Designing a minibinder for an actinomycete cupin protein

How does a small protein grip a surface rich in carboxylates and threonine hydroxyls, groups already well satisfied by water? That is the problem posed by this largely β-strand site on an (S)-ureidoglycine aminohydrolase cupin domain-containing protein from Actinomycetes. Each polar group that a binder buries needs a new partner in place of the water it loses.

Target sequence, possibly one domain of the protein: MERGDGTTSSRRLLSADLLSGMPSLPPAAPGEESETLTTALTEFKGVQIGVWDIAPGVATDTEVDEVFLVLAGKGRVAFEDGSSLELRPGVLVGLVAGDRTTWSIDEPLRKVYFA

Starting minibinder, 87 residues: ERRRVVRILLEILRELEEEGYIARGRPRRSKQTIRMAIMKRFKERGIRVLQVRLRLKRDEYSVLIRDENGNYFKALYRPREEEEEEQ

Folding the sequences together gives this model.
Amino acid sequence: MERGDGTTSSRRLLSADLLSGMPSLPPAAPGEESETLTTALTEFKGVQIGVWDIAPGVATDTEVDEVFLVLAGKGRVAFEDGSSLELRPGVLVGLVAGDRTTWSIDEPLRKVYFA
Amino acid sequence: ERRRVVRILLEILRELEEEGYIARGRPRRSKQTIRMAIMKRFKERGIRVLQVRLRLKRDEYSVLIRDENGNYFKALYRPREEEEEEQ
């Protein structure tokens, strides 16, 4: 019974489906930043791997060294140097520690991150 | 059990304040670093926390966590004013 009971070693299966089950995060209230949610999955050779969800709205942060892949949603991330990147499923981005960012989110967005 | 986990969450937040991760008015470290630190300190106490939501409103942190069993816990934490304590 390969998959009949759903039992697999917990260390092998990190998530059955990252493309569904996004939390329902309400859009940002006036004057407040978008809600974010971090969900840990595992650590691999010192790299933290998890999922980050952000509600529609605007949020700012100072980043860490990280690579992320957008799984769902729509928005944009802007940097202090005036550049910005469109965020949509399939976009892969590298962030450098100290980057100051502004996230403008149009549709609830999920990324898998490696940090 | 619920009250115990909330007390641990408050202990962790106090530790993070003492170690310079959070302060009144704004976090002193990136929000990602703080959320991951919360998860790690719970793990050190034998509790697997899989999700963390962190919000700062005025002088108060609102922290929501979800453990591996799907239980939610929330704490409100107000960092101390260091200038007031030093005077």
């Amino acid at each position: 019974m390969e998959r009949g009971d759903g039992t697999t070693s917990s260390r092998r299966l990190l998530s059955a489906d990252l493309l569904s089950g996004m939390p329902s995060l309400p859009p940002a209230a006036p004057g407040e930043e978008s809600e974010t949610l971090t969900t840990a999955l595992t650590e691999f050779k010192g790299v933290q791997i998890g999922v980050w969800d952000i509600a529609p709205g605007v949020a700012t942060d100072t980043e860490v060294d990280e690579v992320f892949l957008v799984l769902a949603g729509k928005g944009r991330v802007a940097f202090e140097d005036g550049s910005s990147l469109e965020l949509r499923p399939g976009v892969l981005v590298g962030l450098v520690a100290g980057d100051r960012t502004t996230w403008s989110i149009d549709e609830p967005l999920r990324k898998v991150y490696f940090a | 059990e619920r009250r115990r986990v909330v007390r641990i969450l408050l202990e962790i937040l106090r530790e993070l304040e003492e170690e310079g991760y959070i302060a009144r008015g704004r976090p002193r470290r990136s929000k990602q670093t703080i959320r991951m630190a919360i998860m790690k300190r719970f793990k050190e106490r034998g509790i697997r926390v899989l999700q963390v939501r962190l919000r700062l409103k005025r002088d108060e942190y609102s922290v929501l966590i979800r453990d591996e069993n799907g239980n939610y816990f929330k704490a409100l934490y107000r960092p101390r004013e260091e200038e007031e304590e030093e005077q």

All structures and outcomes here come from computation, with nothing measured by experiment. At the start, the binder's first strand pairs with a target strand at Thr38 and Ala40, while its second helix lies alongside. Every change is made to the binder, always beginning from the best design so far, which is also the basis for comparison.

1. What happens on changing leucine 50 to valine and arginine 55 to alanine, both in the first strand? Result: Predicted affinity stays about level, and the starting design is kept. There, Leu50 makes a backbone hydrogen bond with target Ala40, and Arg55 forms salt bridges with target Glu32 and Glu35. Alanine cannot form those bridges, but the new design's placement is too uncertain to show why no penalty follows.

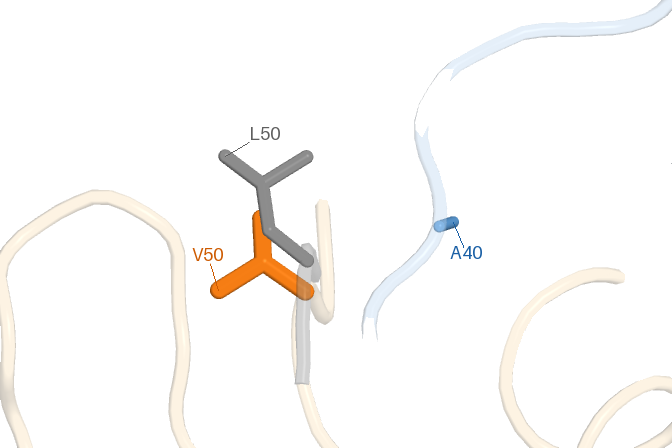
Leucine 50 to valine is shown beside target Ala40, with the old side chain gray, the new one orange and the target blue. Only one of the repeated predictions is pictured each time, with dashes for its possible hydrogen bonds; the text follows the consensus of the predictions, so the two can differ.

2. How does the same strand take arginine 53 to histidine and lysine 57 to arginine? Result: Predicted binding is essentially unchanged, so neither is adopted. Arg53's salt bridge with target Glu35 gives way to hydrogen bonds from His53 to that glutamate and the backbone of target Thr36. Arg57 preserves the salt bridge with target Glu32. One set of polar contacts seems to substitute for another.

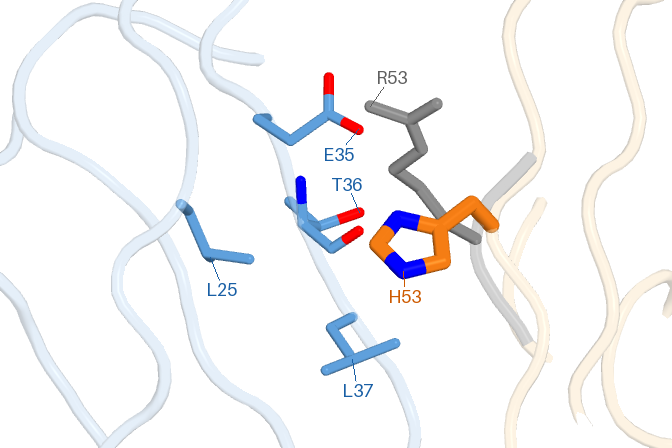
Arginine 53 to histidine is shown with target Leu25, Glu35, Thr36 and Leu37.

3. What follows from changing the strand neighbors valine 52 to isoleucine and arginine 53 to proline? Result: Predicted affinity falls. Val52 originally pairs with the backbone of target Thr38, and Arg53 bridges to target Glu35. The new contacts cannot be assigned reliably. Proline lacks both a charge and a backbone NH and fits strands poorly, making it the likelier cause.

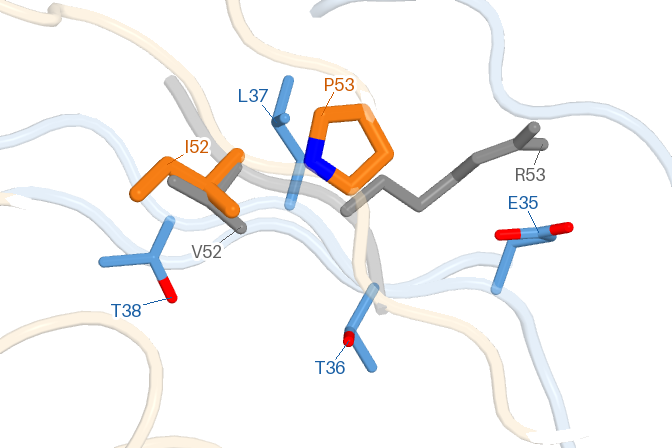
Valine 52 to isoleucine and arginine 53 to proline appear beside target residues Glu35 through Thr38.

4. What about serine 30 to asparagine, in a loop, with glutamine 32 to histidine, in the second helix? Result: The pair is expected to hurt binding. Ser30 only grazes target Asp61, Thr62 and Val64, while Gln32 hydrogen-bonds to target Thr38. A rigid ring may not reproduce glutamine's reach, though there is no dependable model of the new complex to support this.

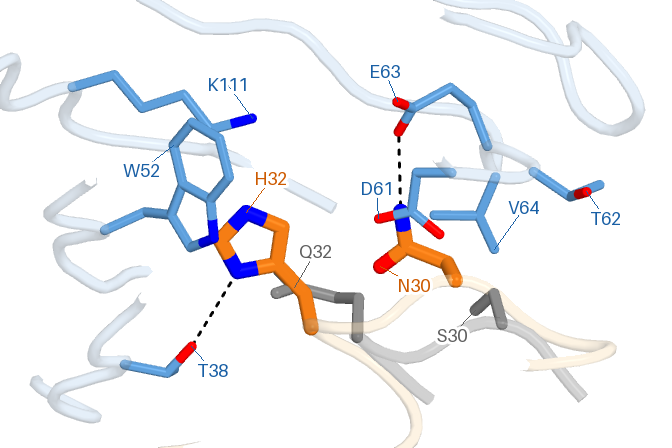
Serine 30 to asparagine and glutamine 32 to histidine appear among target residues including Thr38, Asp61 and Thr62.

5. What is the effect of glutamate 18 to arginine, in the first helix, with lysine 31 to serine, in the second? Result: Predicted affinity rises, and both changes enter the best design so far. Lys31 had a salt bridge with target Glu33 and a hydrogen bond to the backbone of target Thr60. Ser31 instead hydrogen-bonds to target Asp61 through both side chain and backbone. A short polar residue may fit better here. Position 18 has no lasting target contact before or after, but its added positive charge could also suit an acidic partner.

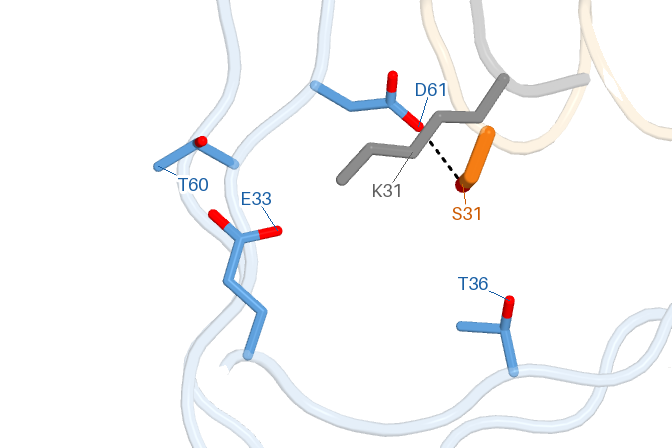
Lysine 31 to serine is shown with target Glu33, Thr36, Thr60 and Asp61.

6. How does the design respond to isoleucine 34 to valine, in the second helix, and leucine 50 to valine, in the strand? Result: There is a predicted loss of affinity. Val50 keeps the backbone bond to target Ala40, position 34 still has no regular target partner, and binder Gln32 even regains a hydrogen bond to target Thr38. These contacts do not explain the loss.

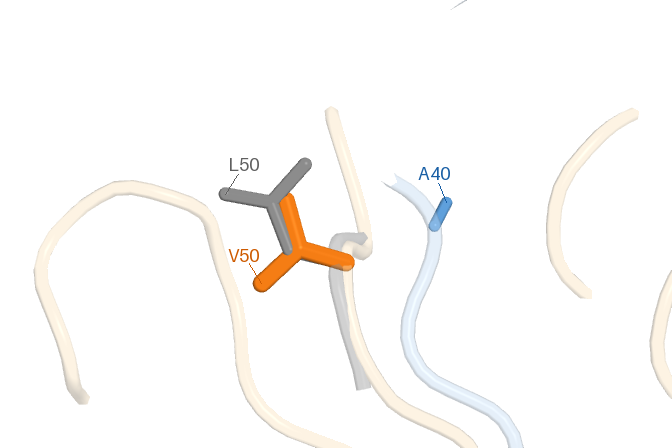
Leucine 50 to valine appears next to target Ala40.

7. What comes of two loop changes, proline 27 to leucine and glutamate 86 to leucine? Result: They are predicted to weaken binding. Neither position touches the target consistently, before or after, so the interface offers no direct reason. One possibility is that proline's rigidity helps shape the loop leading into the second helix.

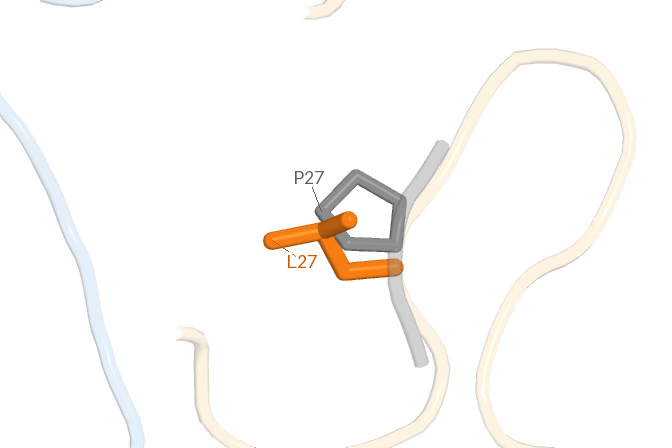
Proline 27 to leucine is shown with no target residue near enough to draw.

8. What if the changes are glutamine 32 to valine, in the second helix, and arginine 55 to alanine, in the strand? Result: Predicted affinity falls sharply. Beforehand, Gln32 lightly touches target Thr38, Asp61, Glu66 and Tyr113, and Arg55 bridges to target Glu35. Afterward, the binder cannot be placed with confidence. Because Ala55 was tolerated in design 1, suspicion falls on Val32, which has no polar tip and is less suited to a helix.

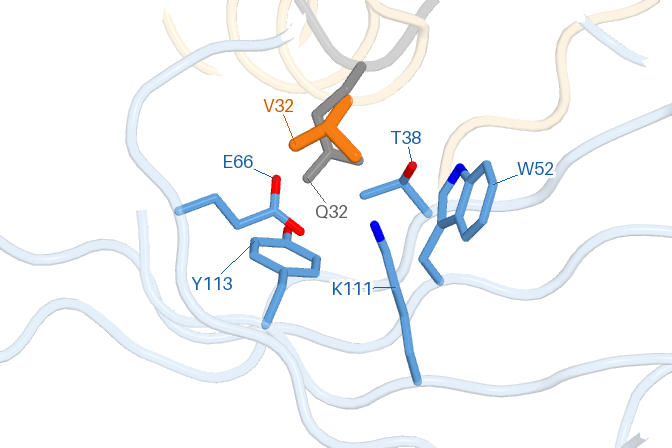
Glutamine 32 to valine is shown with target Thr38, Trp52, Glu66, Lys111 and Tyr113.

9. How do arginine 35 to alanine, in the second helix, and leucine 50 to valine, in the strand, fare together? Result: They bring a large predicted gain in affinity, and both are carried forward. Arg35 had hydrogen-bonded to target Thr36 and rested against target Thr38, and Ala35 keeps only the latter contact. Val50 retains the backbone bond to target Ala40. Elsewhere, binder Ser31 switches from target Asp61 to Thr36, and binder Pro27 meets target Glu33. Removing the bulky arginine may let the helix settle against the target strand. Val50 accompanied no gain in designs 1 and 6, which points toward Ala35, although that change is not tested alone.

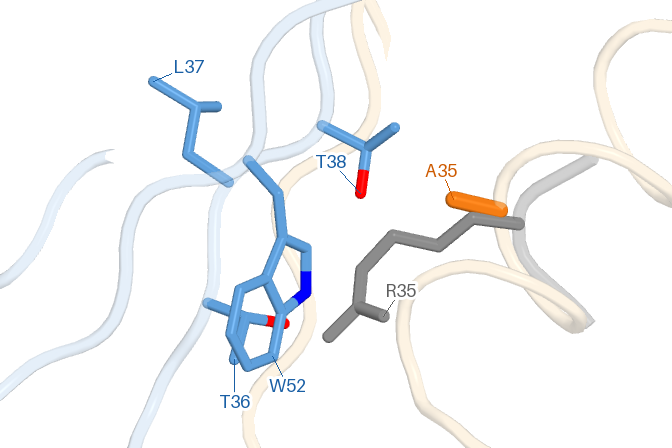
Arginine 35 to alanine appears with target Thr36, Leu37, Thr38 and Trp52.

10. What happens with methionine 36 to glutamate, in the second helix, and arginine 55 to alanine, in the strand? Result: Predicted affinity holds steady, and design 9 remains the best so far. Like methionine, binder Glu36 lies against target Gln48 and Tyr113, and it adds a hydrogen bond to the tyrosine. Arg55 by now touches target Glu35 without a salt bridge, and alanine touches it too. The preserved packing may explain the tolerance.

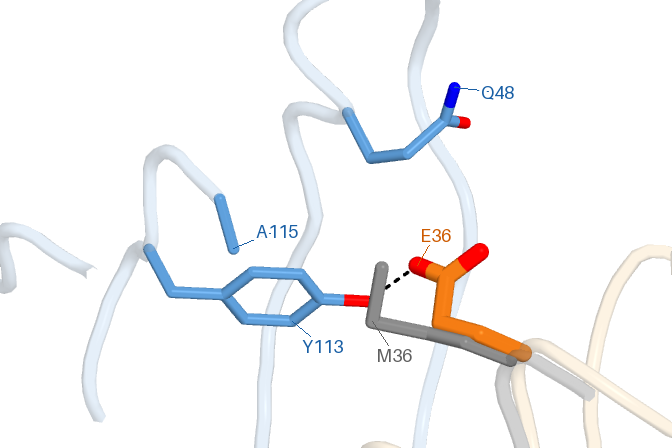
Methionine 36 to glutamate is shown beside target Gln48, Tyr113 and Ala115.

11. What do serine 31 to histidine, in the second helix, and arginine 53 to histidine, in the strand, do? Result: They are predicted to weaken binding greatly. His31 keeps serine's hydrogen bond to target Thr36 but loses another to target Trp52. His53 still touches target Leu37 but gives up the salt bridge and packing with target Glu35. Since His53 was tolerated in design 2, the larger residue at 31 is a plausible cause, though histidine kept a bond to Glu35 there and both losses may matter here.

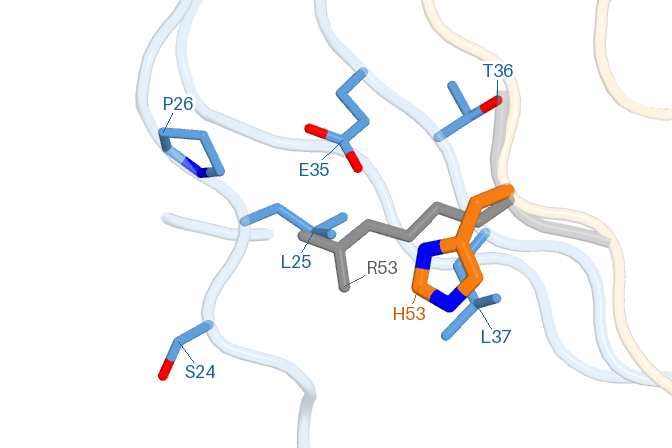
Arginine 53 to histidine appears among target residues including Leu25, Glu35 and Leu37.

12. What is the outcome of serine 30 to alanine, in the loop, with leucine 54 to alanine, in the strand? Result: Predicted affinity drops. Ala30 still rests on target Asp61, and Ala54 keeps the backbone bond to target Thr36, but binder Pro27 loses contact with target Glu33. With the direct contacts intact, the cause may be indirect, perhaps poorer support for the binder's fold without leucine.

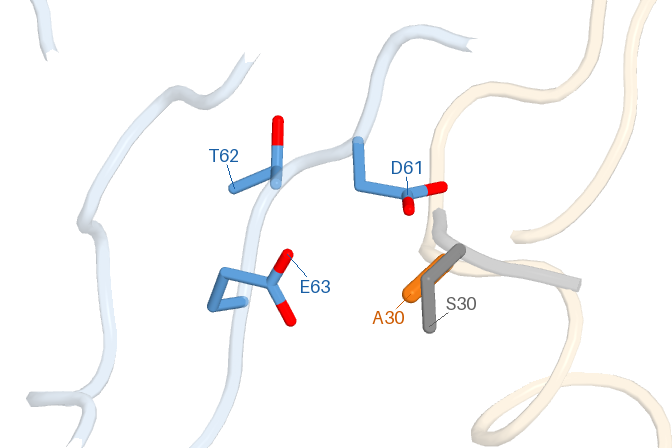
Serine 30 to alanine is shown with target Asp61, Thr62 and Glu63.

13. How does the loop take arginine 26 to glycine and arginine 28 to leucine? Result: Little difference in binding is expected, and the changes are set aside. Arg26's faint contacts with target Glu33 and Thr60 disappear, while Leu28 skims target Thr62 as arginine did. Despite the acidic surface, these peripheral charges appear to contribute little.

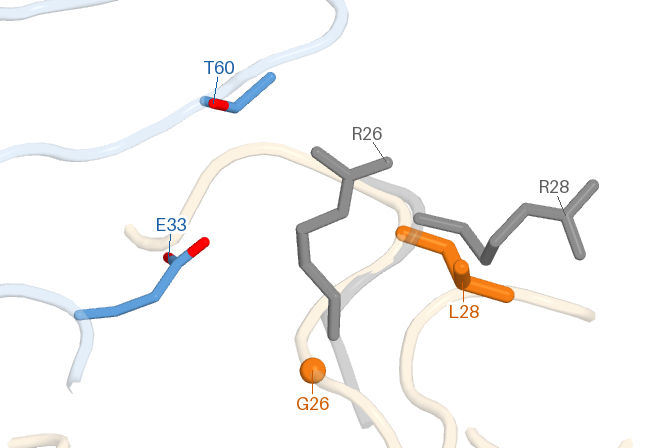
Arginine 26 to glycine and arginine 28 to leucine appear with target Glu33 and Thr60.

14. What about serine 30 to glutamine, in the loop, with glutamine 32 to lysine, in the second helix? Result: The predicted loss of affinity is large. Gln32 had packed against target Trp52 and Tyr113 and hydrogen-bonded to target Glu66 and Lys111. Lys32 forms a salt bridge with Glu66 but loses Trp52 and Lys111. Gln30 adds contact with target Glu63, while binder Pro27 leaves target Glu33. An amide both donates and accepts hydrogen bonds, so it may suit this oppositely charged pair better than lysine, which only donates. The extra bulk at 30 could also contribute.

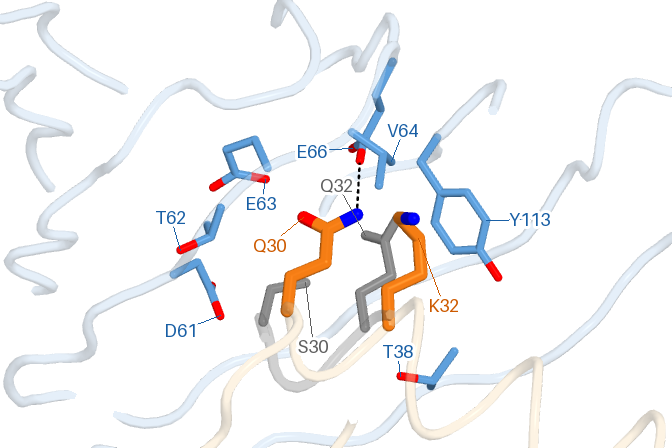
Serine 30 to glutamine and glutamine 32 to lysine are shown among target residues including Asp61, Glu63, Glu66 and Tyr113.

15. What follows from phenylalanine 42 to leucine, in the second helix, and arginine 55 to proline, in the strand? Result: This design is expected to hurt binding badly. Position 42 has no persistent target contact either way, and Pro55 still touches target Glu35. Target Glu33 now meets binder Leu56 instead of Pro27. Alanine was tolerated at 55 in design 10, so proline's backbone constraint is a likelier cause than the missing charge, though losing phenylalanine might also disturb the fold.

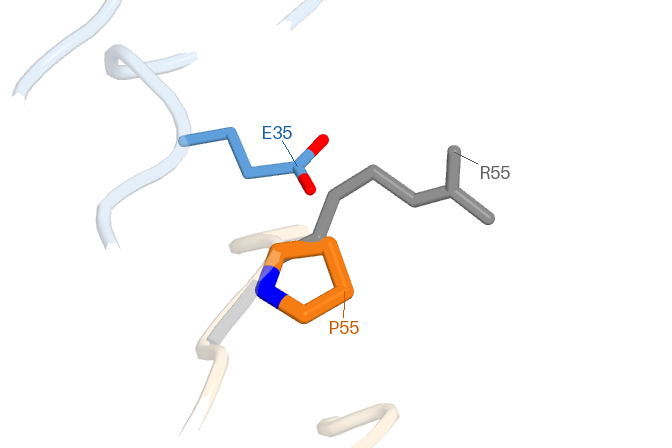
Arginine 55 to proline appears beside target Glu35.

16. How does the strand respond to glutamine 51 to glycine and arginine 55 to lysine? Result: Predicted affinity hardly moves, and neither change is kept. Gly51 gives up packing with target Leu37 and Thr39 and a hydrogen bond to the latter, and binder Arg53 also loses touch with that leucine. Lys55 maintains contact with target Glu35. The lost side-chain contacts seem dispensable, perhaps because backbone pairing holds the strand.

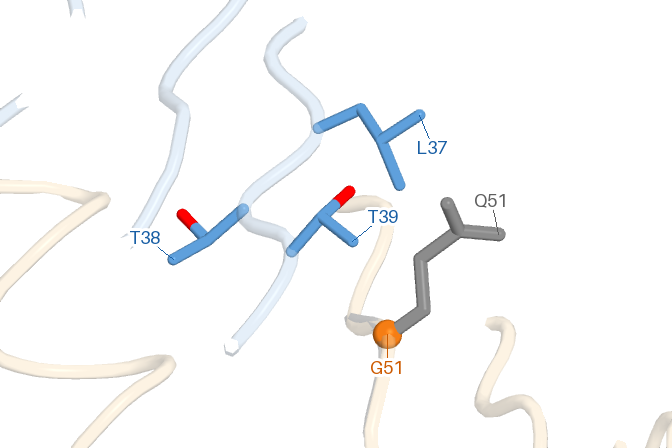
Glutamine 51 to glycine is shown with target Leu37, Thr38 and Thr39.

17. What is the effect of serine 30 to lysine, in the loop, and glutamine 51 to phenylalanine, in the strand? Result: Binding is predicted to weaken. Lys30 stays against target Asp61 and gains a salt bridge with target Glu63, but it also approaches the like charge of target Lys111. Phe51 touches target Leu37 and loses Thr39. Since design 16 tolerated losing the Thr39 hydrogen bond, repulsion at 30 or aromatic bulk at 51 seems a better explanation.

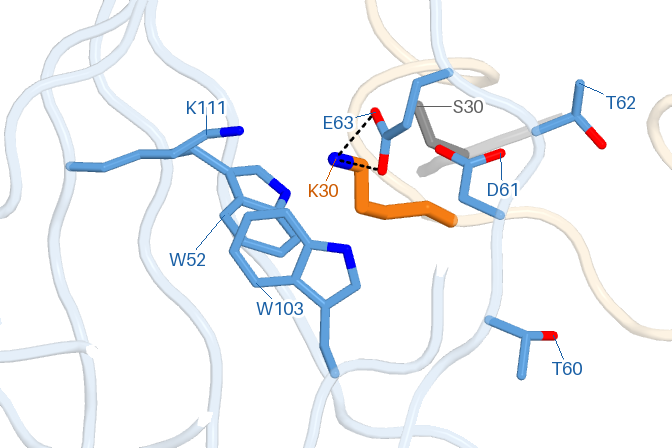
Serine 30 to lysine appears among target residues including Asp61, Glu63 and Lys111.

The best design overall is design 9, which carries glutamate 18 to arginine, lysine 31 to serine, arginine 35 to alanine and leucine 50 to valine. Its predicted binding is far stronger than that of the start, and its interface is modelled with confidence.

Final sequence: ERRRVVRILLEILRELEREGYIARGRPRRSSQTIAMAIMKRFKERGIRVVQVRLRLKRDEYSVLIRDENGNYFKALYRPREEEEEEQ

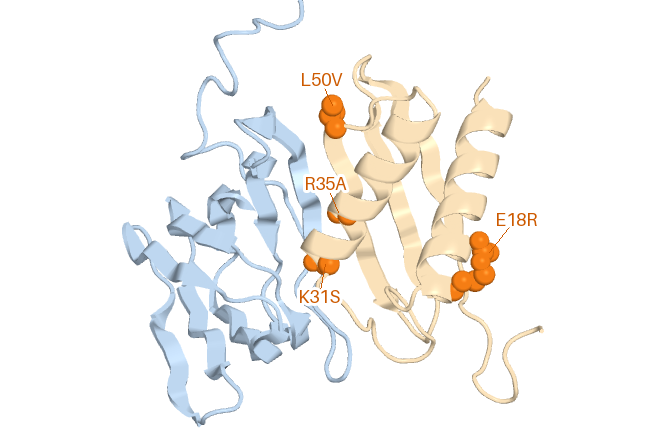
The whole final complex is shown with the target pale blue, the binder pale orange and the side chains that differ from the start as orange spheres.

The predictions favor a binder that pairs a strand with the target and sets a helix close beside it. Binder Val50, Val52 and Leu54 make backbone hydrogen bonds with target Ala40, Thr38 and Thr36, respectively, and binder Arg53 supplies a polar partner for target Glu35. On the helix, the favored pattern is a small hydroxyl side chain at 31 for target Thr36 and Trp52, an amide at 32 for target Glu66 and Lys111, and a small residue at 35 against target Thr38. Binder Met39 covers target Ala40, and either methionine or glutamate at 36 can lie against target Gln48 and Tyr113.

The predictions also favor keeping binder Pro27, Ser30, Ile34, Phe42 and Leu54, while positions 26, 28, 51 and 55 accept some substitutions. They disfavor proline in the pairing strand, bulky residues at 31 and 35, and replacing Gln32. Because the changes came in pairs, these assignments to single positions remain inferences. Acidic as the site is, designs that gained salt bridges through lysine at 30 or 32 lost predicted affinity, so close fit and well-matched hydrogen bonds appear to matter more than added positive charge.